# Shaping a helical minibinder for HCS1

A tyrosine sits in a loop at one end of our site, close to a helix rich in acidic side chains. Further along, leucines and a phenylalanine form a hydrophobic patch ringed by charges. This surface belongs to HCS1, the chloroplastic biotin–protein ligase 1 of Arabidopsis thaliana, and a 118-residue minibinder meets it with its second and third helices. Every structure here is predicted, and every verdict on binding is computed, never measured.

Here is the target: AMESDASCSLVLCGKSSVETEVAKGLKNKNSLKLPDNTKVSLILESEAKNLVKDDDNSFNLSLFMNSIITHRFGRFLIWSPRLSSTHDVVSHNFSELPVGSVCVTDIQFKGRGRTKNVWESPKGCLMYSFTLEMEDGRVVPLIQYVVSLAVTEAVKDVCDKKGLPYIDVKIKWPNDLYVNGLKVGGILCTSTYRSKKFNVSVGVGLNVDNGQPTTCLNAVLKGMAPESNLLKREEILGAFFHKFEKFFDLFMDQGFKSLEELYYRTWLHSEQRVIVEDKVEDQVVQNVVTIQGLTSSGYLLAVGDDNQMYELHPDGNSFDFFKGLVRRKI

And here is the starting binder: SPDQIRELADQLRELVDEFQRAVENGDMDRVRELFLEIFRLAWRILDLARELLREAWELGDPELEKAARELLRIAFELIDLAFDFLRAIRQGDLDRAQEILQDMRELADRLLELVQES

Co-folded model of the target and the binder:
């Protein structure tokens, strides 16, 4: 038995009195659960003075909530200084939380097996997960592209409003974010179907101010504008929800086509030539294709030198876009 | 470049005029098409402003930086107006939609003033 089972304090914060009453109800009922026998203590923001007072690099709840101007997303926040998964918090408690709730942590750790070895992400990463609902399952896979676009535009928006040169965050299909050829973030979307709706949980990791092992947004900014004020995780998250809510509304109203041109401007792969390897009757066949964009279903569309169209799926292929090679898995 | 800004301003004026006629005629399919054209144009203005700001920082050129910041403000306002217009149309608030179109026309004038002040 694990006598040192983790305990977890979740701080609940609402933008307005409506969300604050929800937080009180959740605490009184002790309604939130985590997997793996983690004990959960729910704490209202008003009660959390001692938790926040001694850690000057913790996510600033007031700064974030002051930045929120959205009507649906980001208005209810769950924070913990350390979590195994922000995604588990919102996905396992989807029905108990207001739709659009966000969970943020300062450190997200990953374990190996069932030992006590802890692998921690460096502090300074923006690690968050949030929820949404959709009715049309055909377009659910496209949400990850709306999210990635909103992340890239949020980063640029914060730079714009500070009068700073933008950071050119690029999208590597399907769900990775890059700057100058180095990964700075990733997106994970999951969904379940329940009560005639798709419950969608979105996880995002973004290297804002972590020192190692790769690059981060503030390192890039220092290279361009050495005397500038650095980007704060709270500012980026606020800008993300502002951009996402508007893009999501447009997406739901007019489809992904309304966002495609903007998406392709941030894409790494426009007109990239790659070799697709297929196995036909125990022989490897190589075809040169040019990436065209996304299909209506969200898969990769390419055209070969033979003028044939190729539809490439993320689950059925191994992609190395820096080497220009796509291999079929299994 | 002053020529790029003038072209964008002329395009915006034209689109707003078409937009106003489509609203007056009740042609909602055309309204949706024109919304996307204005939305795309606003993002092109934003892209130009971002590139000019990078250039201003690379060159250390405060006059270019000032122009880029004004272009940024115009692009932000136009994008916000586009989303507000979509909301007004969805709510059936045609008086608000007409006010927004007038605000867009004023932004086109602001773009032309930026060229003339160079």
């Amino acid at each position: 038995a694990m006598e040192s089972d983790a305990s977890c304090s979740l701080v609940l914060c609402g933008k307005s009195s409506v969300e604050t009453e929800v937080a009180k109800g959740l605490k009184n009922k002790n309604s939130l659960k985590l997997p793996d026998n983690t004990k959960v203590s729910l704490i209202l923001e008003s009660e959390a003075k001692n938790l926040v007072k001694d850690d000057d690099n913790s996510f600033n709840l007031s700064l974030f909530m002051n930045s929120i101007i959205t009507h649906r997303f980001g208005r209810f926040l769950i924070w913990s200084p350390r979590l195994s998964s922000t995604h588990d918090v919102v996905s396992h408690n989807f029905s108990e939380l207001p739709v659009g709730s966000v969970c943020v942590t300062d450190i997200q750790f990953k374990g190996r097996g069932r030992t006590k070895n802890v692998w921690e992400s460096p502090k300074g990463c923006l690690m968050y997960s949030f929820t949404l609902e959709m009715e049309d399952g055909r377009v659910v896979p496209l949400i990850q592209y709306v999210v990635s676009l909103a992340v890239t535009e949020a980063v640029k928006d914060v730079c714009d409003k500070k009068g700073l040169p933008y950071i050119d965050v690029k999208i590597k299909w399907p769900n990775d974010l890059y700057v100058n050829g180095l990964k700075v973030g990733g997106i994970l979307c999951t969904s379940t179907y329940r009560s005639k709706k798709f419950n969608v949980s979105v996880g995002v990791g973004l290297n804002v101010d972590n020192g190692q092992p790769t690059t981060c947004l503030n390192a890039v900014l220092k290279g361009m504008a050495p005397e500038s004020n650095l980007l704060k995780r709270e500012e980026i998250l606020g800008a993300f929800f502002h951009k996402f809510e508007k893009f999501f509304d447009l997406f739901m109203d007019q489809g992904f086509k309304s966002l495609e041109e903007l998406y392709y401007r941030t894409w790494l792969h426009s007109e990239q030539r790659v070799i697709v390897e297929d196995k036909v009757e125990d022989q490897v066949v190589q075809n040169v294709v040019t990436i065209q964009g996304l299909t209506s279903s969200g898969y990769l569309l390419a055209v070969g030198d033979d003028n044939q169209m190729y539809e490439l799926h993320p689950d059925g292929n191994s992609f190395d876009f820096f080497k220009g090679l796509v291999r079929r898995k299994i | 470049s002053p020529d790029q800004i003038r072209e964008l301003a002329d395009q915006l004026r034209e689109l707003v005029d078409e937009f106003q006629r489509a609203v007056e005629n009740g042609d909602m399919d055309r309204v949706r098409e024109l919304f996307l054209e204005i939305f795309r144009l606003a993002w092109r203005i934003l892209d130009l402003a971002r590139e000019l700001l990078r250039e201003a920082w690379e060159l250390g050129d405060p006059e270019l930086e000032k122009a880029a910041r004004e272009l940024l403000r115009i692009a932000f306002e136009l994008i916000d107006l586009a989303f507000d217009f979509l909301r007004a149309i969805r709510q059936g608030d045609l008086d608000r939609a007409q006010e927004i179109l007038q605000d867009m026309r004023e932004l086109a004038d602001r773009l032309l003033e930026l060229v003339q002040e160079s």

That tyrosine is the target's Tyr166. Mutations are always in the binder, and we compare each variant with the best so far, the working design.

## Helix 3 and the acidic stretch

We begin with Phe76Tyr+Glu77Leu. The binder's Phe76 rests against the target's Asp160 and Lys161, while Glu77 has no lasting contact. This variant is more likely to bind, by the model, and becomes the working design.

Tyr76 lies against the target's Asp157 and Asp160 and hydrogen-bonds to both, while Leu77 finds no steady partner. A hydroxyl plausibly suits these carboxylates better than a bare ring, although the two mutations are not tested separately.

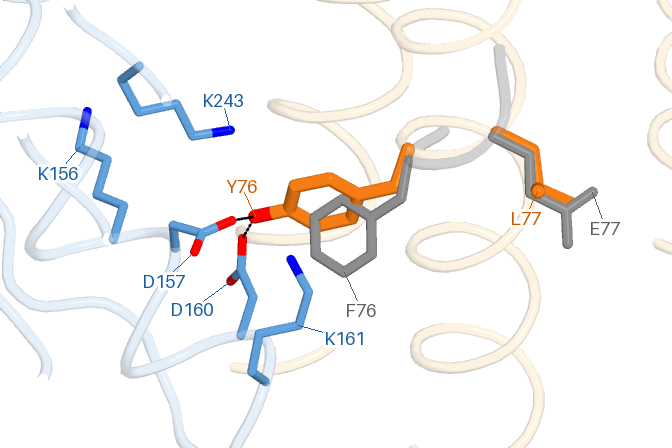
Phe76Tyr+Glu77Leu near the target's Asp157, Asp160 and Lys161, with old side chains gray, new ones orange and target residues blue. Each close-up shows one of several predicted models, with close polar atoms joined by dashes; a bond that most other predictions lack is treated as absent in the text.

Next comes Leu72Phe+Leu77Glu, which enlarges a leucine touching the target's Asp160 and restores the original glutamate at 77. The pair is computed to be unfavorable, so we leave it. Phe72 still touches only Asp160, and the binder's Glu51 loses its hydrogen bond to Tyr166. Perhaps the ring adds bulk while offering the acid little.

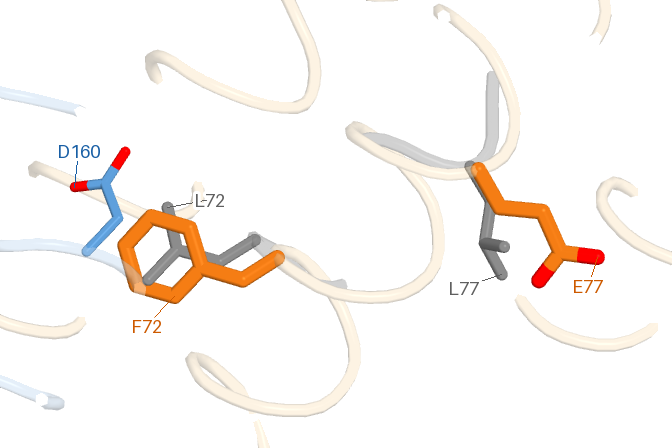
Leu72Phe+Leu77Glu, shown with the target's Asp160.

## Polar contacts along both helices

In Arg54Leu+Leu77Glu, the arginine being replaced lies against the target's Tyr166 and hydrogen-bonds to its backbone. The change is predicted to be tolerated, without a gain, and the working design stands. Leu54 keeps the contact with Tyr166 but cannot make that bond, which suggests the bond is dispensable.

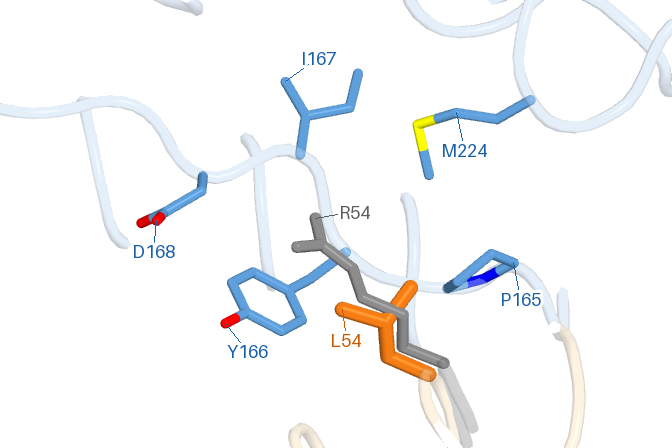
Arg54Leu beside the target's Pro165 and Tyr166.

Leu77Glu+Asp80Glu lengthens an aspartate that forms a salt bridge with the target's Lys246. By the model, binding is about as likely as before, and neither mutation is kept. Glu80 makes the same bridge, so the flexible lysine seems to accommodate either length.

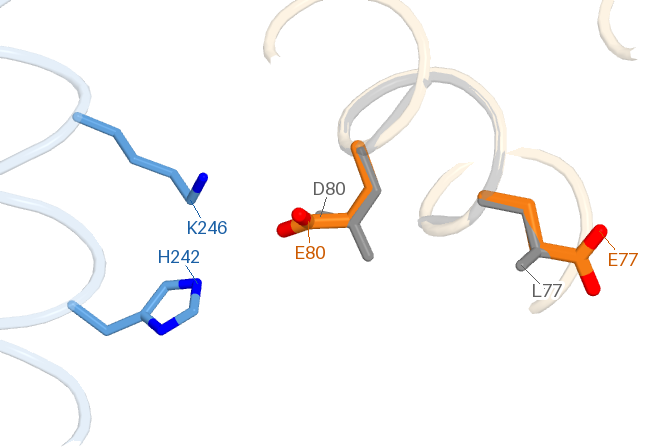
Leu77Glu+Asp80Glu, with the target's His242 and Lys246.

Now consider Tyr76Trp+Leu77Glu, which replaces the tyrosine bonded to the target's Asp157 and Asp160. This is predicted to be damaging, and we keep the working design. The binder shifts, and Trp76 leaves both aspartates to lean on the target's Lys243. The larger indole probably cannot put its hydrogen-bond donor where the hydroxyl sits.

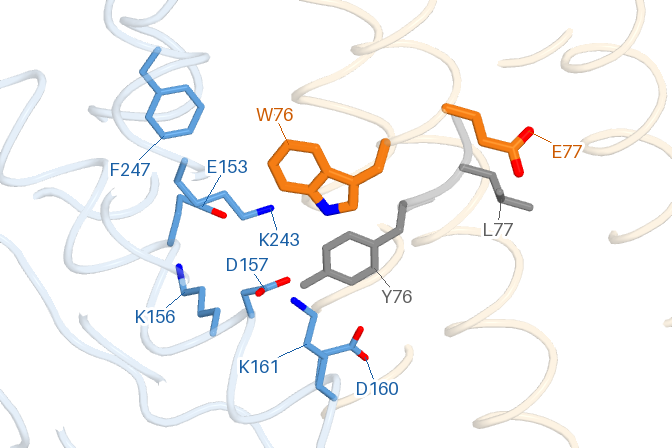
Tyr76Trp+Leu77Glu among the target's Asp157, Asp160 and Lys243.

## The loop and the hydrophobic patch

Leu53Met+Leu77Glu takes us to a helix 2 leucine that touches the target's Leu164. The result is computed to be slightly favorable, and both mutations enter the working design.

Met53 only grazes the target's Gly163, Leu164 and Pro165, and Glu77 has no stable partner. The binder's Arg54 gains contact with Pro165, while its Arg69 loses a hydrogen bond to the Gly163 backbone. These contacts do not clearly explain the small gain.

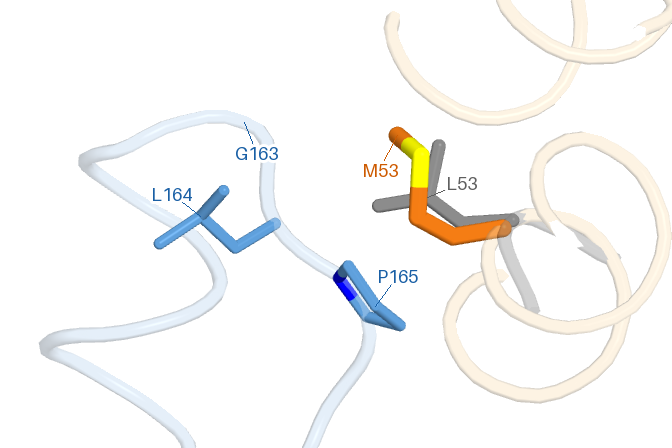
Leu53Met beside the target's Gly163, Leu164 and Pro165.

Met53Leu+Trp57Phe reverses that methionine and shrinks a nearby tryptophan. Trp57 hydrogen-bonds to the backbone of the target's Gly163 and covers Leu164, Pro165 and Ala225. The computed effect is neutral, so nothing is carried forward.

Leu53 returns to Leu164, and Phe57 holds Pro165 and Ala225 without the hydrogen bond. The binder's Arg69 bonds to Gly163 again, which may compensate.

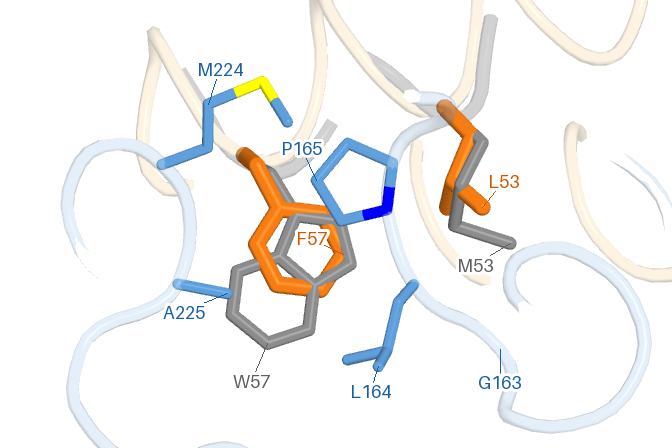
Met53Leu+Trp57Phe, with the target's Gly163, Leu164, Pro165 and Ala225.

Phe39Tyr+Met53Leu pairs the same reversal with a hydroxyl on the ring that meets the target's Leu250 and Leu259. By the model, this variant is less likely to bind, and we set it aside.

Tyr39 retains only Leu250, Leu53 touches Gly163 and Leu164, and the binder's Arg40 loses its bond to the backbone of the target's Lys257. A likely cost is placing a polar group among leucines, where it sheds water without gaining a partner.

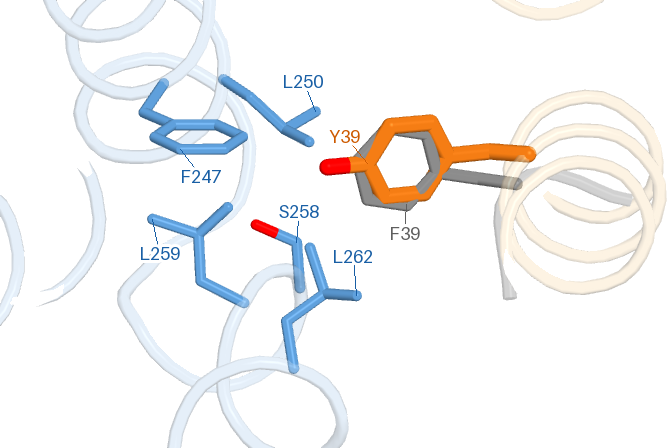
Phe39Tyr among the target's Phe247, Leu250, Leu259 and Leu262.

With Met53Leu+Trp57Tyr, we again replace the loosely placed methionine and the tryptophan bonded to the target's Gly163. The pair is predicted to be tolerated, but no better, and is not adopted. Tyr57 reproduces the tryptophan's contacts, hydrogen bond included, and Leu53 lies along the loop. This surface appears to accept several aromatic rings.

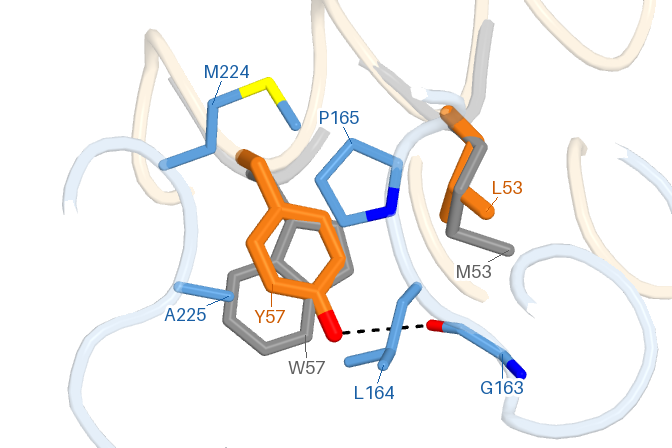
Met53Leu+Trp57Tyr near the target's Gly163, Leu164, Pro165 and Ala225.

## The middle of helix 2 and its flanks

Trp43Tyr+Trp57Phe changes two tryptophans, the one on the loop and another that contacts the target's Glu153, Phe247 and Leu262. Together they are predicted to be slightly advantageous, and this becomes the working design.

Tyr43 keeps Phe247 and Leu262 and adds a hydrogen bond to the target's Lys243, while Phe57 sits on Leu164 and Pro165. The binder's Phe39 now reaches Phe247, and its Arg50 gains a salt bridge to Asp157. Tyrosine may suit this border between greasy and charged surface, though the credit belongs to the pair.

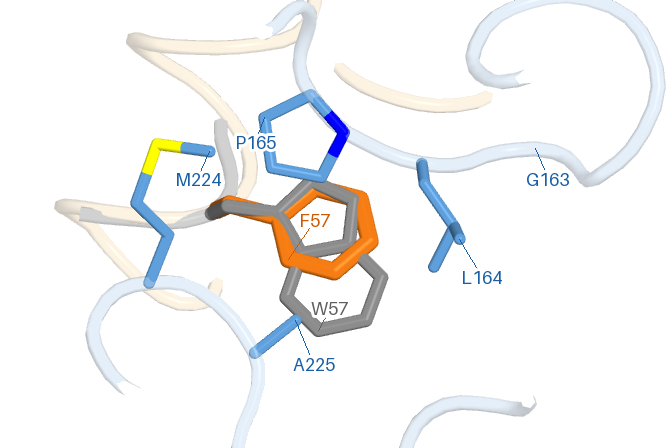
Trp57Phe, with the target's Leu164, Pro165 and Ala225.

Take Leu36His+Tyr43Phe+Arg50Lys. Leu36 touches the target's Leu250, Gln254 and Ser258, Tyr43 bonds to Lys243, and Arg50 bridges Glu153, Asp157 and Asp160 while lying against Tyr166. The variant is far less likely to bind, by the model, and is dropped.

The binder can no longer be placed reliably, so we have no new contacts to read. Histidine brings polarity, phenylalanine lacks the hydroxyl, and lysine cannot spread hydrogen bonds as widely as arginine. Any of these could contribute.

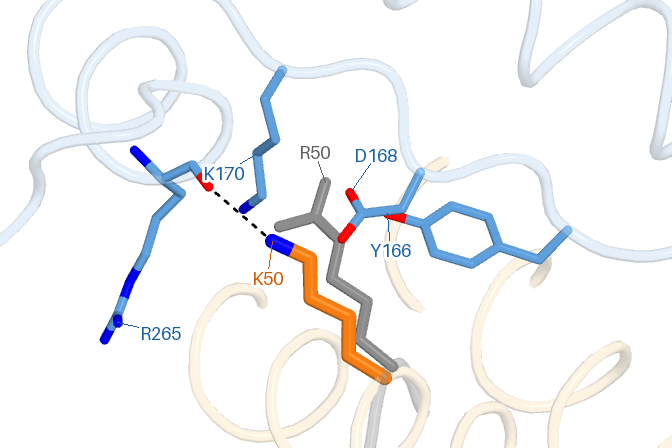
Arg50Lys, with the old binder overlaid on the new pose, near the target's Tyr166, Asp168, Lys170 and Arg265.

Arg32Leu+Arg50Met exchanges two arginines for uncharged side chains. Arg32 pairs with the target's Asp253 and touches Gln254, and Arg50 sits in the acidic cluster. This is computed to be strongly unfavorable, and the working design stays.

Again, no trustworthy arrangement emerges. Both variants that replace Arg50 fare very poorly, which suggests its guanidinium group anchors the interface, but neither changes it alone.

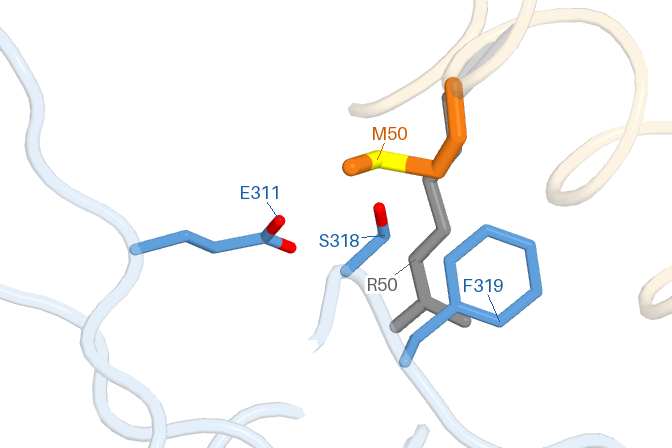
Arg50Met, with the old binder overlaid on the new pose, near the target's Glu311, Ser318 and Phe319.

Tyr43Trp+Met53Ile+Phe57Trp restores both tryptophans and puts a branched side chain at 53. Going in, Tyr43 bonds to the target's Lys243, Met53 brushes the loop, and Phe57 covers Leu164 and Pro165. The model finds little difference, so we do not adopt it.

Trp43 trades Lys243 for Glu153, Ile53 skims the loop, and Trp57 meets Pro165 and Ala225. The binder's Arg32 loses its bridge to Asp253, hinting that this bridge is not essential.

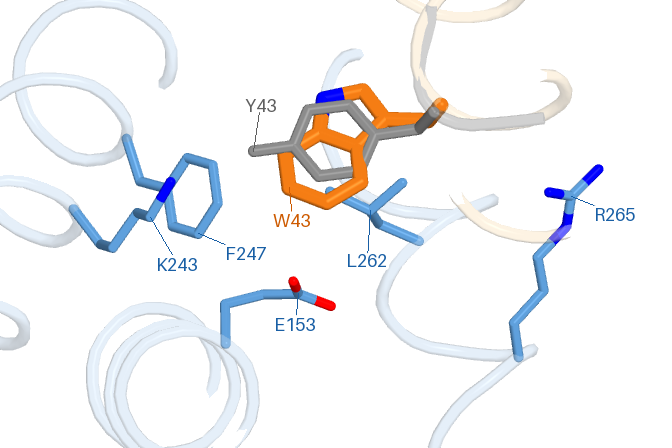
Tyr43Trp among the target's Glu153, Lys243, Phe247 and Leu262.

Tyr43Trp+Met53Phe+Phe57Trp starts from those same contacts, this time with a ring at 53. It is predicted to be tolerated, with no advantage, and the working design is unchanged.

Phe53 settles against the target's Gly163, Leu164 and Pro165, Trp57 bonds to the backbone of Met224, and Trp43 again meets Glu153. Toward the other end, the binder's Arg32 and Leu36 let go of Gln254, so gains at the loop may be offset there.

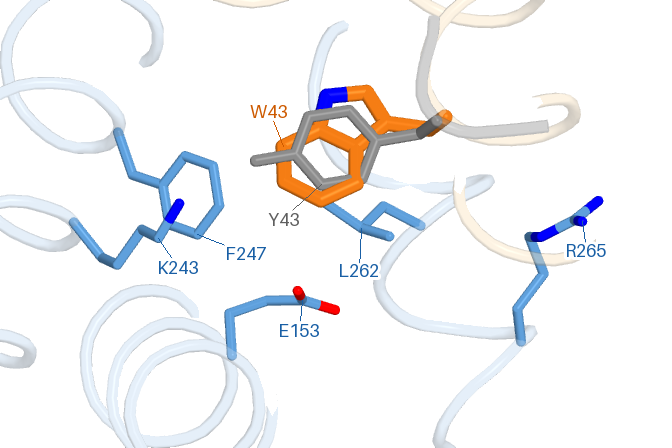
Tyr43Trp, shown with the target's Glu153, Lys243, Phe247, Leu262 and Arg265.

## The whole interface

The best design overall carries Trp43Tyr+Leu53Met+Trp57Phe+Phe76Tyr. By the model, it is far more likely to bind than the starting binder, and its interface is predicted with confidence.

Its sequence is: SPDQIRELADQLRELVDEFQRAVENGDMDRVRELFLEIFRLAYRILDLARELMREAFELGDPELEKAARELLRIAYELIDLAFDFLRAIRQGDLDRAQEILQDMRELADRLLELVQES

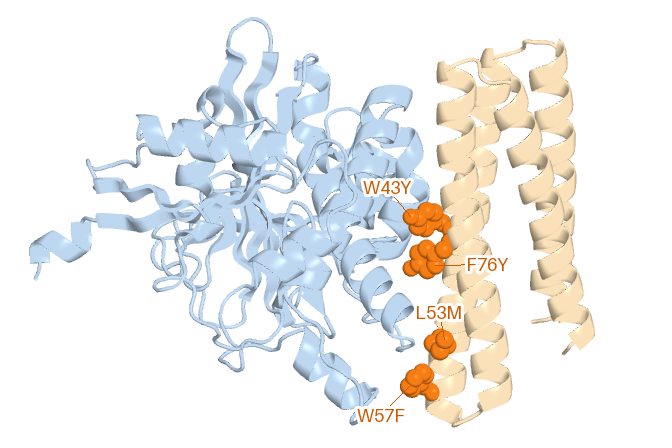
The final complex, with the target pale blue, the binder pale orange and side chains that differ from the start as orange spheres.

So what does this target want? At its acidic stretch, the predictions favor an arginine at binder position 50, spanning Glu153, Asp157 and Asp160, and a tyrosine at 76, bonding to both aspartates. Over the hydrophobic patch, they favor the binder's nonpolar Phe35, Leu36 and Phe39, with tyrosine or tryptophan at 43. Complementary charges line the rim, including either acid at 80 opposite the target's Lys246.

The loop looks more forgiving, accepting phenylalanine, tyrosine or tryptophan at 57, several hydrophobic side chains at 53, and leucine at 54. Remembering that these mutations all come in combinations, the predictions argue against a hydroxyl at 39, phenylalanine at 72, tryptophan at 76 and, above all, replacing Arg50.